Interviewer: The target is peptidoglycan-associated lipoprotein from Alphaproteobacteria.

Its sequence: MEDMDTQESLDAASEASLIYFGYDRYDLSSDARTGLQAQASWLQAHSSVKVTVEGHCDERGTREYNLALGDRRANSVKNYLVALGIDPSRIHTVSYGKERPAVTGTGATSWSMNRRGYTRVN

The starting nanobody, numbered sequentially: EVQLVESGGGLVQPGGSLRLSCAASGFTFSAYLMSWVRQAPGKGLEWVSYIRGRSKTTNYADSVKGRFTISRDNSKNTLYLQMNSLRAEDTASYYCARLRGGGPSSVVWGQGTLVTVSS

In silico complex, binder last:
């Protein structure tokens, strides 16, 4: 018997349900698009599942600026998944700006891990 | 259960080399970004390097670029850190970490392995 939950299933089928962004950017890289193709395939295979895309930023800049940037990041992800055929009603977005870092600390390594879109199963 | 077990730490002279290993189990290793993180005595955490799961794209802190090499063998569920040209300031506990997207509490940590660089 496998104890993998739905989030773990999505994580395993994609690169941990994560895609990454460049500094101050919300466009999707080729790596991000490949990751989202895997997420979309998983969502097609699990047609009853709804997700929330979380937009996240590194620590630099104001809370307000990063809240808006996170929103743009989350919507870039949603728009791409919709373009791949996922019903928009299955995809909610939220921005956490810089308030929910994946990792704490300063420096380019930490910042690059925090500039992310995360697809969480509802 | 997700587990990460580091090995390979020890005492080494400046200029020397060590290779750290991290054995992973309980999850689909190839799907996750893995990182080496170090903590020098009395200091905060430093995210030394990471490697993405499938693409194997790497990133390094400036403090270790050119000296350390992160790698992974997805068939053996193992993460590596080759550390060359070691310096006294590299002295730290080194931890293997698995990132998930939900924030700091979703990071899975190994127990750590101590590296001491001393004459």
């Amino acid at each position: 018997m496998e104890d993998m939950d739905t989030q773990e299933s999505l994580d395993a089928a994609s690169e941990a349900s994560l895609i990454y962004f460049g500094y101050d950017r919300y466009d999707l890289s080729s790596d991000a698009r490949t990751g989202l193709q895997a997420q979309a395939s998983w969502l097609q295979a699990h047609s009853s599942v709804k997700v929330t895309v979380e937009g996240h930023c590194d620590e630099r800049g104001t809370r307000e600026y990063n809240l808006a940037l996170g929103d743009r990041r989350a919507n870039s992800v949603k728009n791409y998944l919709v373009a791949l055929g996922i019903d928009p009603s299955r995809i909610h977005t939220v921005s956490y700006g810089k308030e929910r870092p994946a990792v704490t600390g300063t420096g380019a390594t930490s910042w690059s891990m925090n500039r992310r879109g995360y697809t969480r199963v509802n | 259960e997700v587990q990460l077990v580091e090995s390979g730490g020890g005492l080494v002279q400046p200029g020397g080399s060590l290779r750290l290993s991290c054995a992973a189990s309980g999850f689909t290793f190839s799907a996750y970004l893995m990182s080496w993180v170090r903590q020098a005595p009395g200091k905060g955490l430093e995210w030394v390097s990471y490697i993405r799961g499938r693409s194997k794209t790497t990133n390094y802190a400036d403090s270790v670029k050119g000296r350390f090499t992160i790698s992974r063998d997805n068939s053996k569920n193992t993460l590596y850190l080759q550390m060359n040209s070691l310096r006294a300031e590299d002295t730290a506990s080194y931890y293997c970490a698995r990132l998930r997207g939900g924030g700091p509490s979703s990071v899975v940590w190994g127990q750590g392995t101590l590296v001491t660089v001393s004459s």

All structures and binding changes here come from computational prediction, not measurement.

What does G101V do in the binder's CDR3?

Designer: It ranks far lower than the starting sequence. G101 makes a backbone hydrogen bond to the target's R116. Valine rests against target L18 and R116, but the bond is gone. Glycine probably allows a backbone shape that a branched residue struggles to adopt.

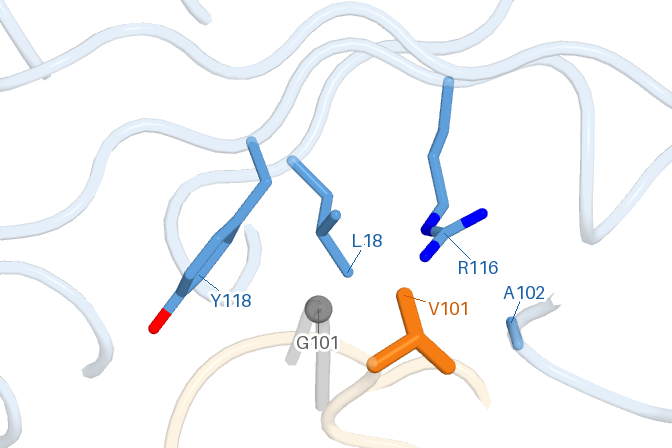
G101V beside target L18, A102, R116 and Y118, with the old side chain in gray, the new one in orange and target residues in blue. In every panel, a dashed line is a polar contact in that particular model; the text counts only contacts that most of the models share.

Interviewer: How about Y32V in CDR1?

Designer: That variant is a much poorer predicted binder. Tyrosine hydrogen-bonds to target D11 and lies against A16. Valine has no polar group for D11 and only grazes A16, and the binder's T28 also loses contact with target A12. Both reach and polarity may matter here.

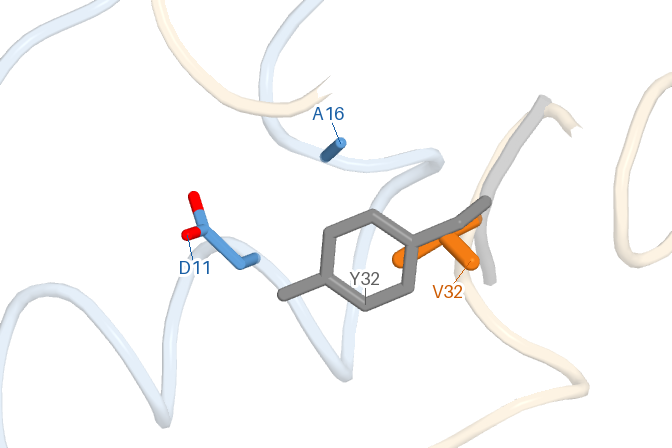
Y32V with target D11 and A16.

Interviewer: And G53E in CDR2?

Designer: It scores below the parent sequence. Glutamate trades a backbone hydrogen bond to target E15 for contact with A16. The binder's R54 gains packing and a salt bridge with target E15, and its R100 meets target Q7. However, binder A31 and Y32 lose their hold on A16, and binder R52 loses its salt bridge to target D31. Making room for a side chain seems to cost more than it returns.

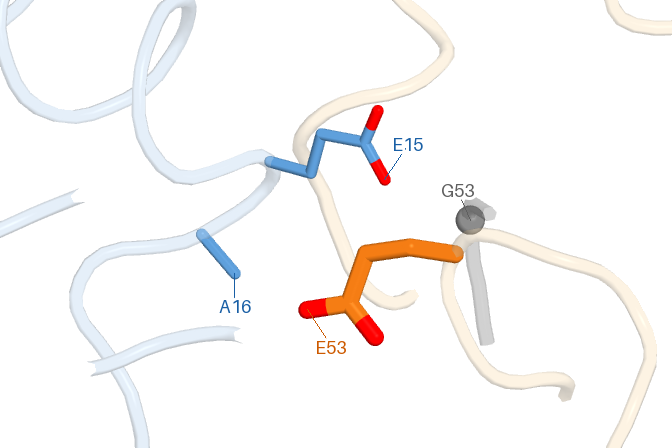
G53E near target E15 and A16.

Interviewer: What happens with Y50I, also in CDR2?

Designer: It ranks much lower. Y50 lies along a target helix, touching T109, S112 and M113 and hydrogen-bonding to S112. Isoleucine keeps T109 and M113 but loses S112 entirely, which suggests that hydrophobic contact alone is not enough.

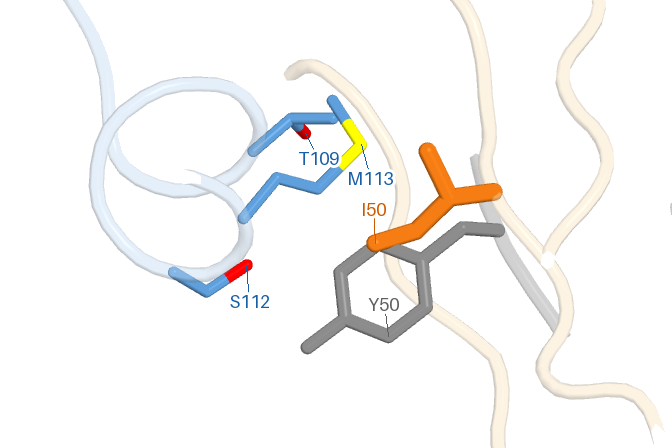
Y50I against target T109, S112 and M113.

Interviewer: Where does V107F in CDR3 land?

Designer: It scores far below the parent sequence. Valine only brushes target A102, whereas phenylalanine presses against A102 and V103. The binder's Y60 gains a backbone hydrogen bond to target T109, while its L33 loses contact with target M113. That loss may contribute, but the contacts don't readily explain so large a drop.

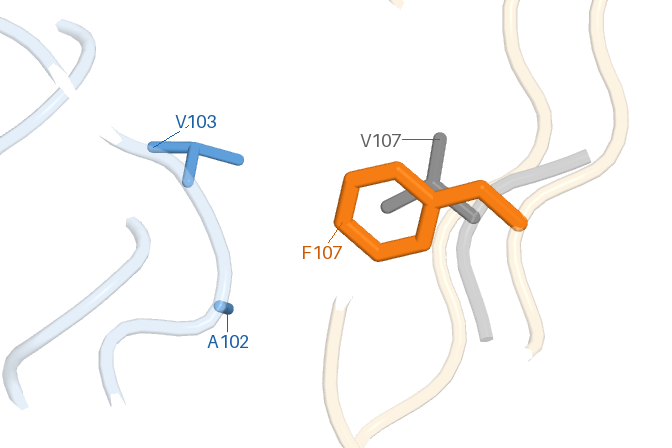
V107F beside target A102 and V103.

Interviewer: What about Y32W in CDR1?

Designer: It is a far poorer predicted binder. Tryptophan reaches target D11 and A16, as tyrosine does, but makes no hydrogen bond to D11. Taken with the valine result, this points to tyrosine's hydroxyl, a good donor for a carboxylate, as something aromatic bulk cannot replace.

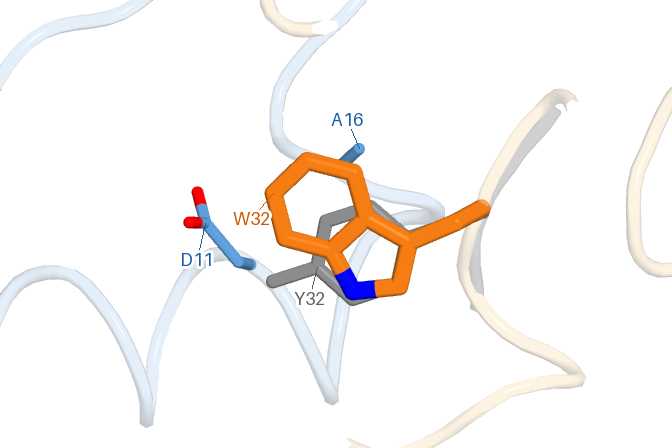
Y32W with target D11 and A16.

Interviewer: How does G102P in CDR3 fare?

Designer: It ranks higher and becomes the parent sequence. Glycine hardly meets the target's Y118, a strand residue, while proline settles against it. Proline rings pair well with aromatic side chains, and the stiffer backbone may also steady the loop.

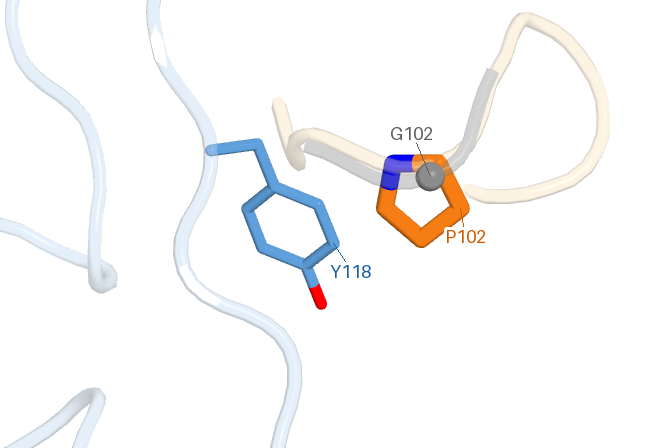
G102P next to target Y118.

Interviewer: With P102 in place, what does R54S in CDR2 do?

Designer: It scores far below the new parent sequence. Arginine hydrogen-bonds to the backbone of target A12, at the end of a helix. Serine loses that bond and makes only glancing contact with target E15. It is probably too short to span the gap.

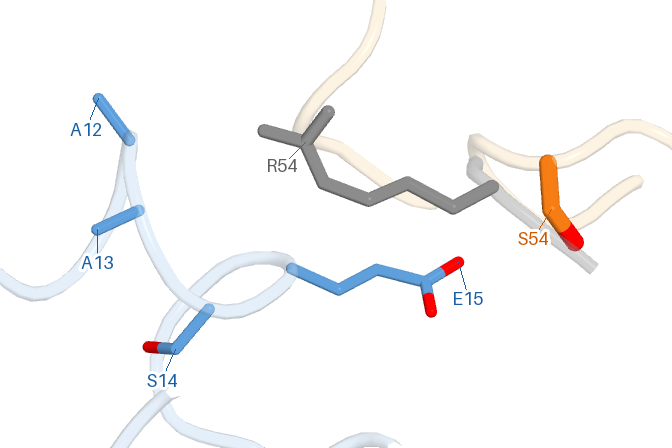
R54S near target A12, A13, S14 and E15.

Interviewer: And P102L in CDR3?

Designer: That is a poorer predicted binder, so proline stays. Leucine also sits against target Y118, so the contacts don't separate them. My inference is that proline's advantage involves its compact shape or its restraint of the backbone.

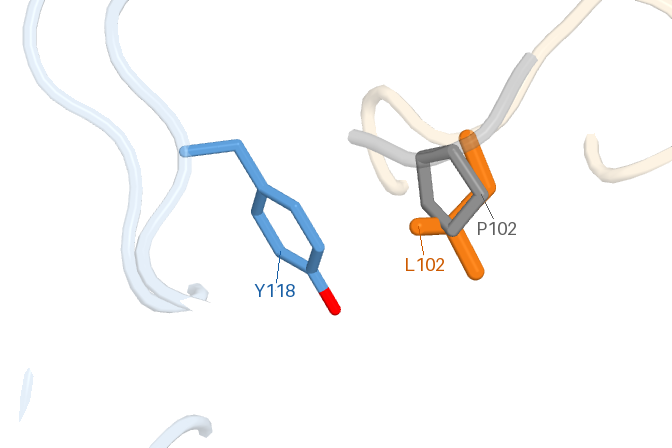
P102L next to target Y118.

Interviewer: What comes of G53Y in CDR2?

Designer: It ranks far lower. Tyrosine lies against target E15 and A16, but the backbone hydrogen bond to E15 disappears, as does the bond from binder R54 to target A12. Glutamate also broke the E15 bond, so this spot appears to need glycine's small size or flexibility.

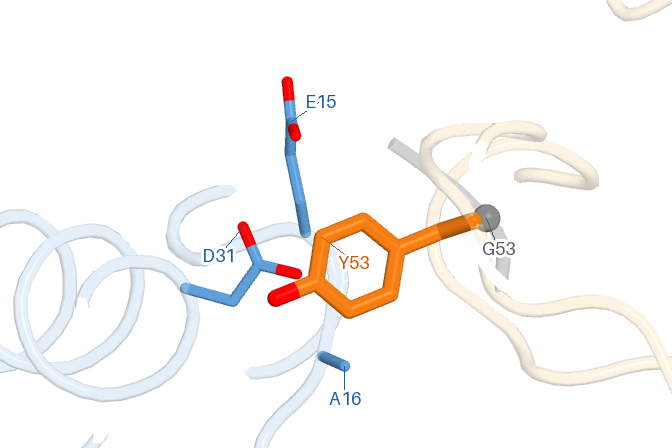
G53Y with target E15, A16 and D31.

Interviewer: How does Y50E in CDR2 compare?

Designer: It scores far below the parent sequence. The variant cannot be placed reliably on the target, so its contacts are unknown. Replacing the ring that covers target T109, S112 and M113 would plausibly leave a charge poorly accommodated beside the methionine.

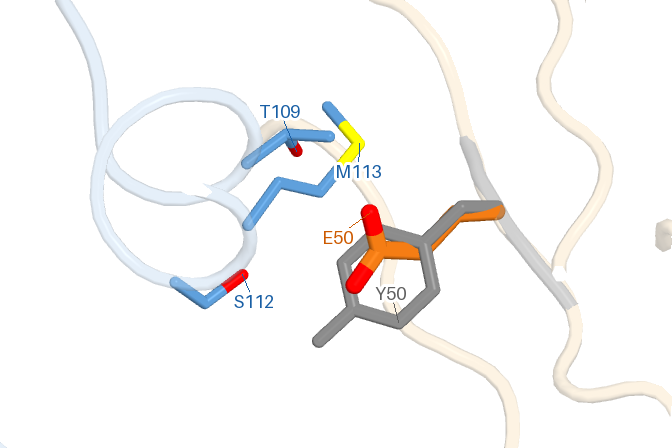
Y50E laid onto the parent sequence's pose, with target T109, S112 and M113.

Interviewer: What about N59L in the same loop?

Designer: It is a better predicted binder, and the mutation joins G102P in the parent sequence. Asparagine hydrogen-bonds to target T109, whereas leucine nestles against A108 and T109. The binder also gives up W47's packing and A61's backbone hydrogen bond at T109. The methyl groups of alanine and threonine seem to suit leucine well enough to outweigh those losses.

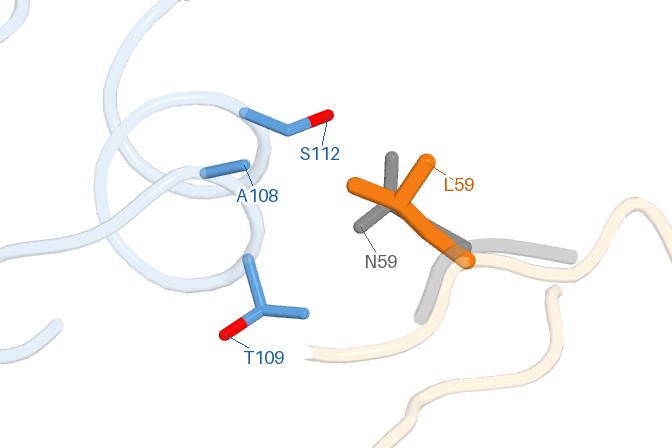
N59L beside target A108, T109 and S112.

Interviewer: What does G103S do in CDR3?

Designer: It ranks much lower than that parent sequence. Glycine and serine both just skim target P101 and A102, so local contacts don't explain it. Farther away, the binder's framework residue W47 loses its hydrogen bond to the backbone of target T104. A change in loop shape may shift how the binder sits.

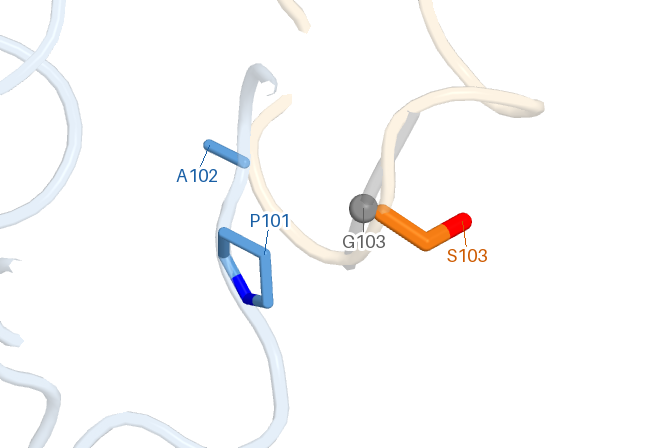
G103S near target P101 and A102.

Interviewer: And R52E in CDR2?

Designer: The variant is a far poorer predicted binder. R52 rests against target E15 and Y20 and forms salt bridges with E15 and D31. No trustworthy arrangement emerges for the glutamate variant, but reversing the charge beside those acidic residues probably turns attraction into repulsion.

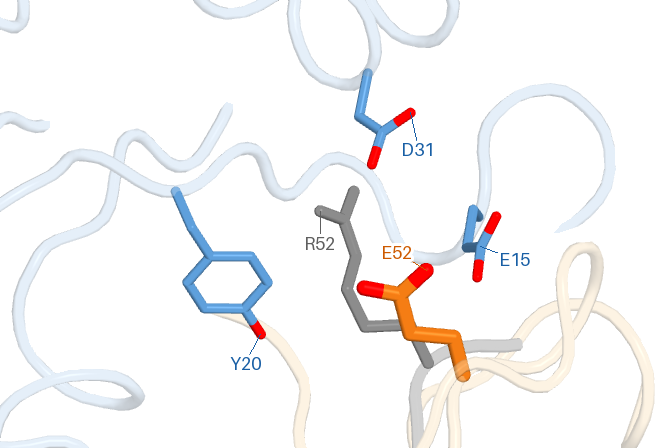
R52E with target E15, Y20 and D31.

Interviewer: How does Y50F in CDR2 turn out?

Designer: It scores far below the parent sequence, although only a hydroxyl is removed. Phenylalanine keeps target T109 and M113 and picks up V103, but no longer touches or bonds to S112. Binder L33 also loses target Y20, and binder W47 loses its hydrogen bonds to target T104 and T109. The hydroxyl may hold the ring, and with it the surrounding interface, in position.

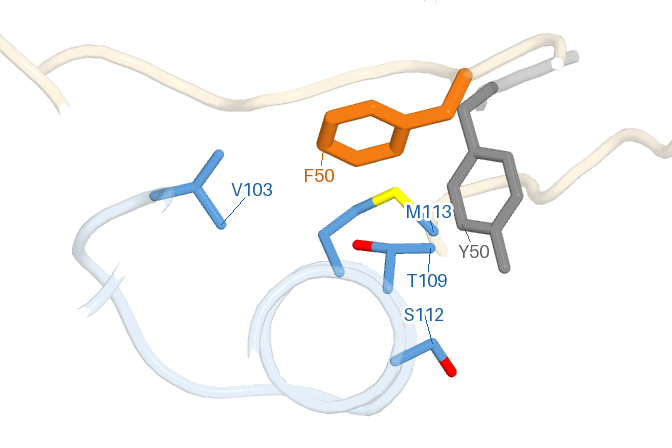
Y50F among target V103, T109, S112 and M113.

Interviewer: What is the effect of L99A in CDR3?

Designer: It ranks far lower. In the parent sequence, leucine fits against target A102 and M113. The variant's placement is too uncertain to read contacts from, but alanine would likely leave a gap in this hydrophobic patch.

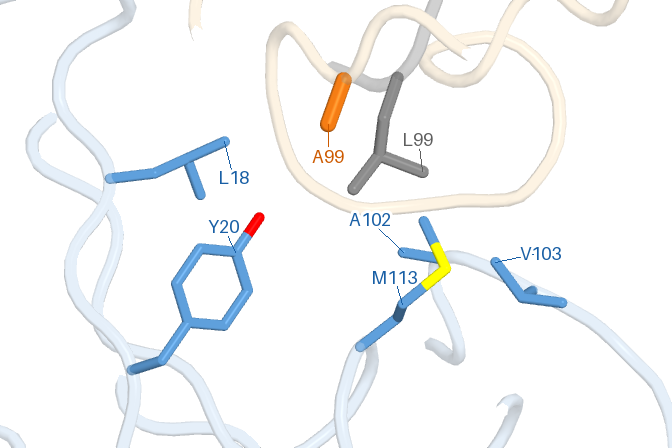
L99A with target L18, Y20, A102, V103 and M113.

Interviewer: What about Y50T in CDR2?

Designer: It is a much poorer predicted binder, with no dependable model of the complex. Threonine has a hydroxyl, but presumably cannot carry it out to target S112 or cover T109 and M113 as tyrosine does. Alongside isoleucine, glutamate and phenylalanine, it suggests that ring and hydroxyl are needed together.

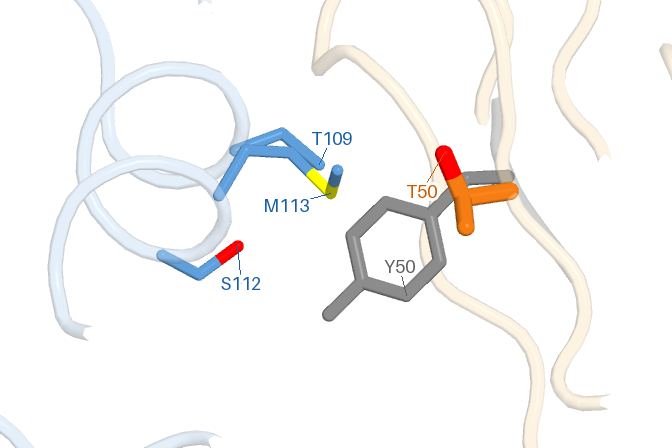
Y50T with target T109, S112 and M113.

Interviewer: And Y32G in CDR1?

Designer: It scores far below the parent sequence. Glycine gives up the bond to target D11 and the packing against A16, leaving a faint touch on E15. Binder A31 and W47 lose hydrogen bonds to the target backbone at A16 and T104, and binder R52 loses its packing against E15. Tyrosine seems to support contacts beyond its own.

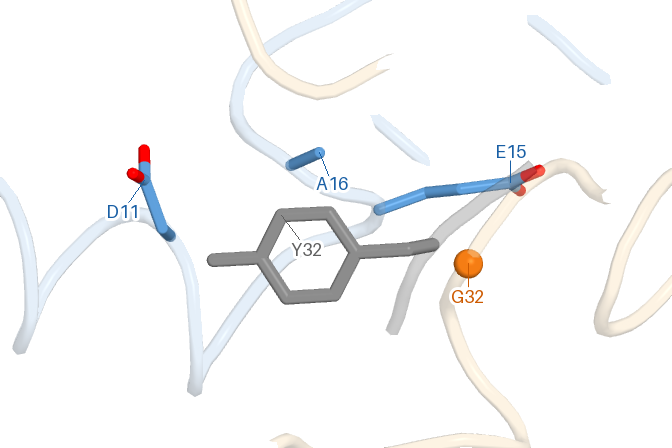
Y32G near target D11, E15 and A16.

Interviewer: Which design ranks highest overall?

Designer: G102P/N59L, which is a far better predicted binder than the starting nanobody and has a confidently modelled interface.

Its sequence: EVQLVESGGGLVQPGGSLRLSCAASGFTFSAYLMSWVRQAPGKGLEWVSYIRGRSKTTLYADSVKGRFTISRDNSKNTLYLQMNSLRAEDTASYYCARLRGPGPSSVVWGQGTLVTVSS

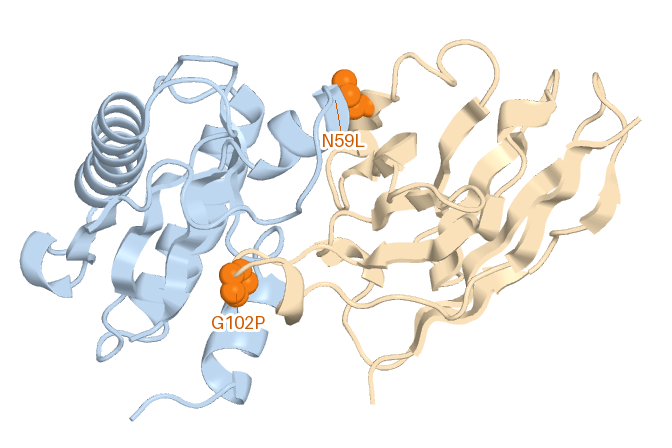
The whole G102P/N59L complex, with the target in pale blue, the binder in pale orange and the changed side chains as orange spheres.

Interviewer: So what does this target want from a binder?

Designer: The predictions favor positive charges and hydrogen-bond donors facing the target's acidic residues. Binder R52 pairs with target E15 and D31, while binder Y32 and R100 engage target D11, though no variant tests R100. The long side chain of binder R54 reaches the nearby target backbone.

Around the target's A108 to M113 helix, they favor hydrophobic packing with a well-placed polar group: leucines at binder positions 59 and 99, and tyrosine at 50 to bond with target S112. Binder L33 and W47, also unvaried, add to the packing around M113. In CDR3, proline at 102 is preferred over glycine or leucine against target Y118.

They disfavor replacing the binder's tyrosines at 32 and 50, even with other aromatics, as well as reversing the charge at 52, shortening 54 or 99, or placing a bulky ring at 107. They also favor keeping glycine at 53, 101 and 103. Extra contact alone is a poor guide, since several larger side chains touch more of the target yet rank lower, apparently because they disturb interactions already in place.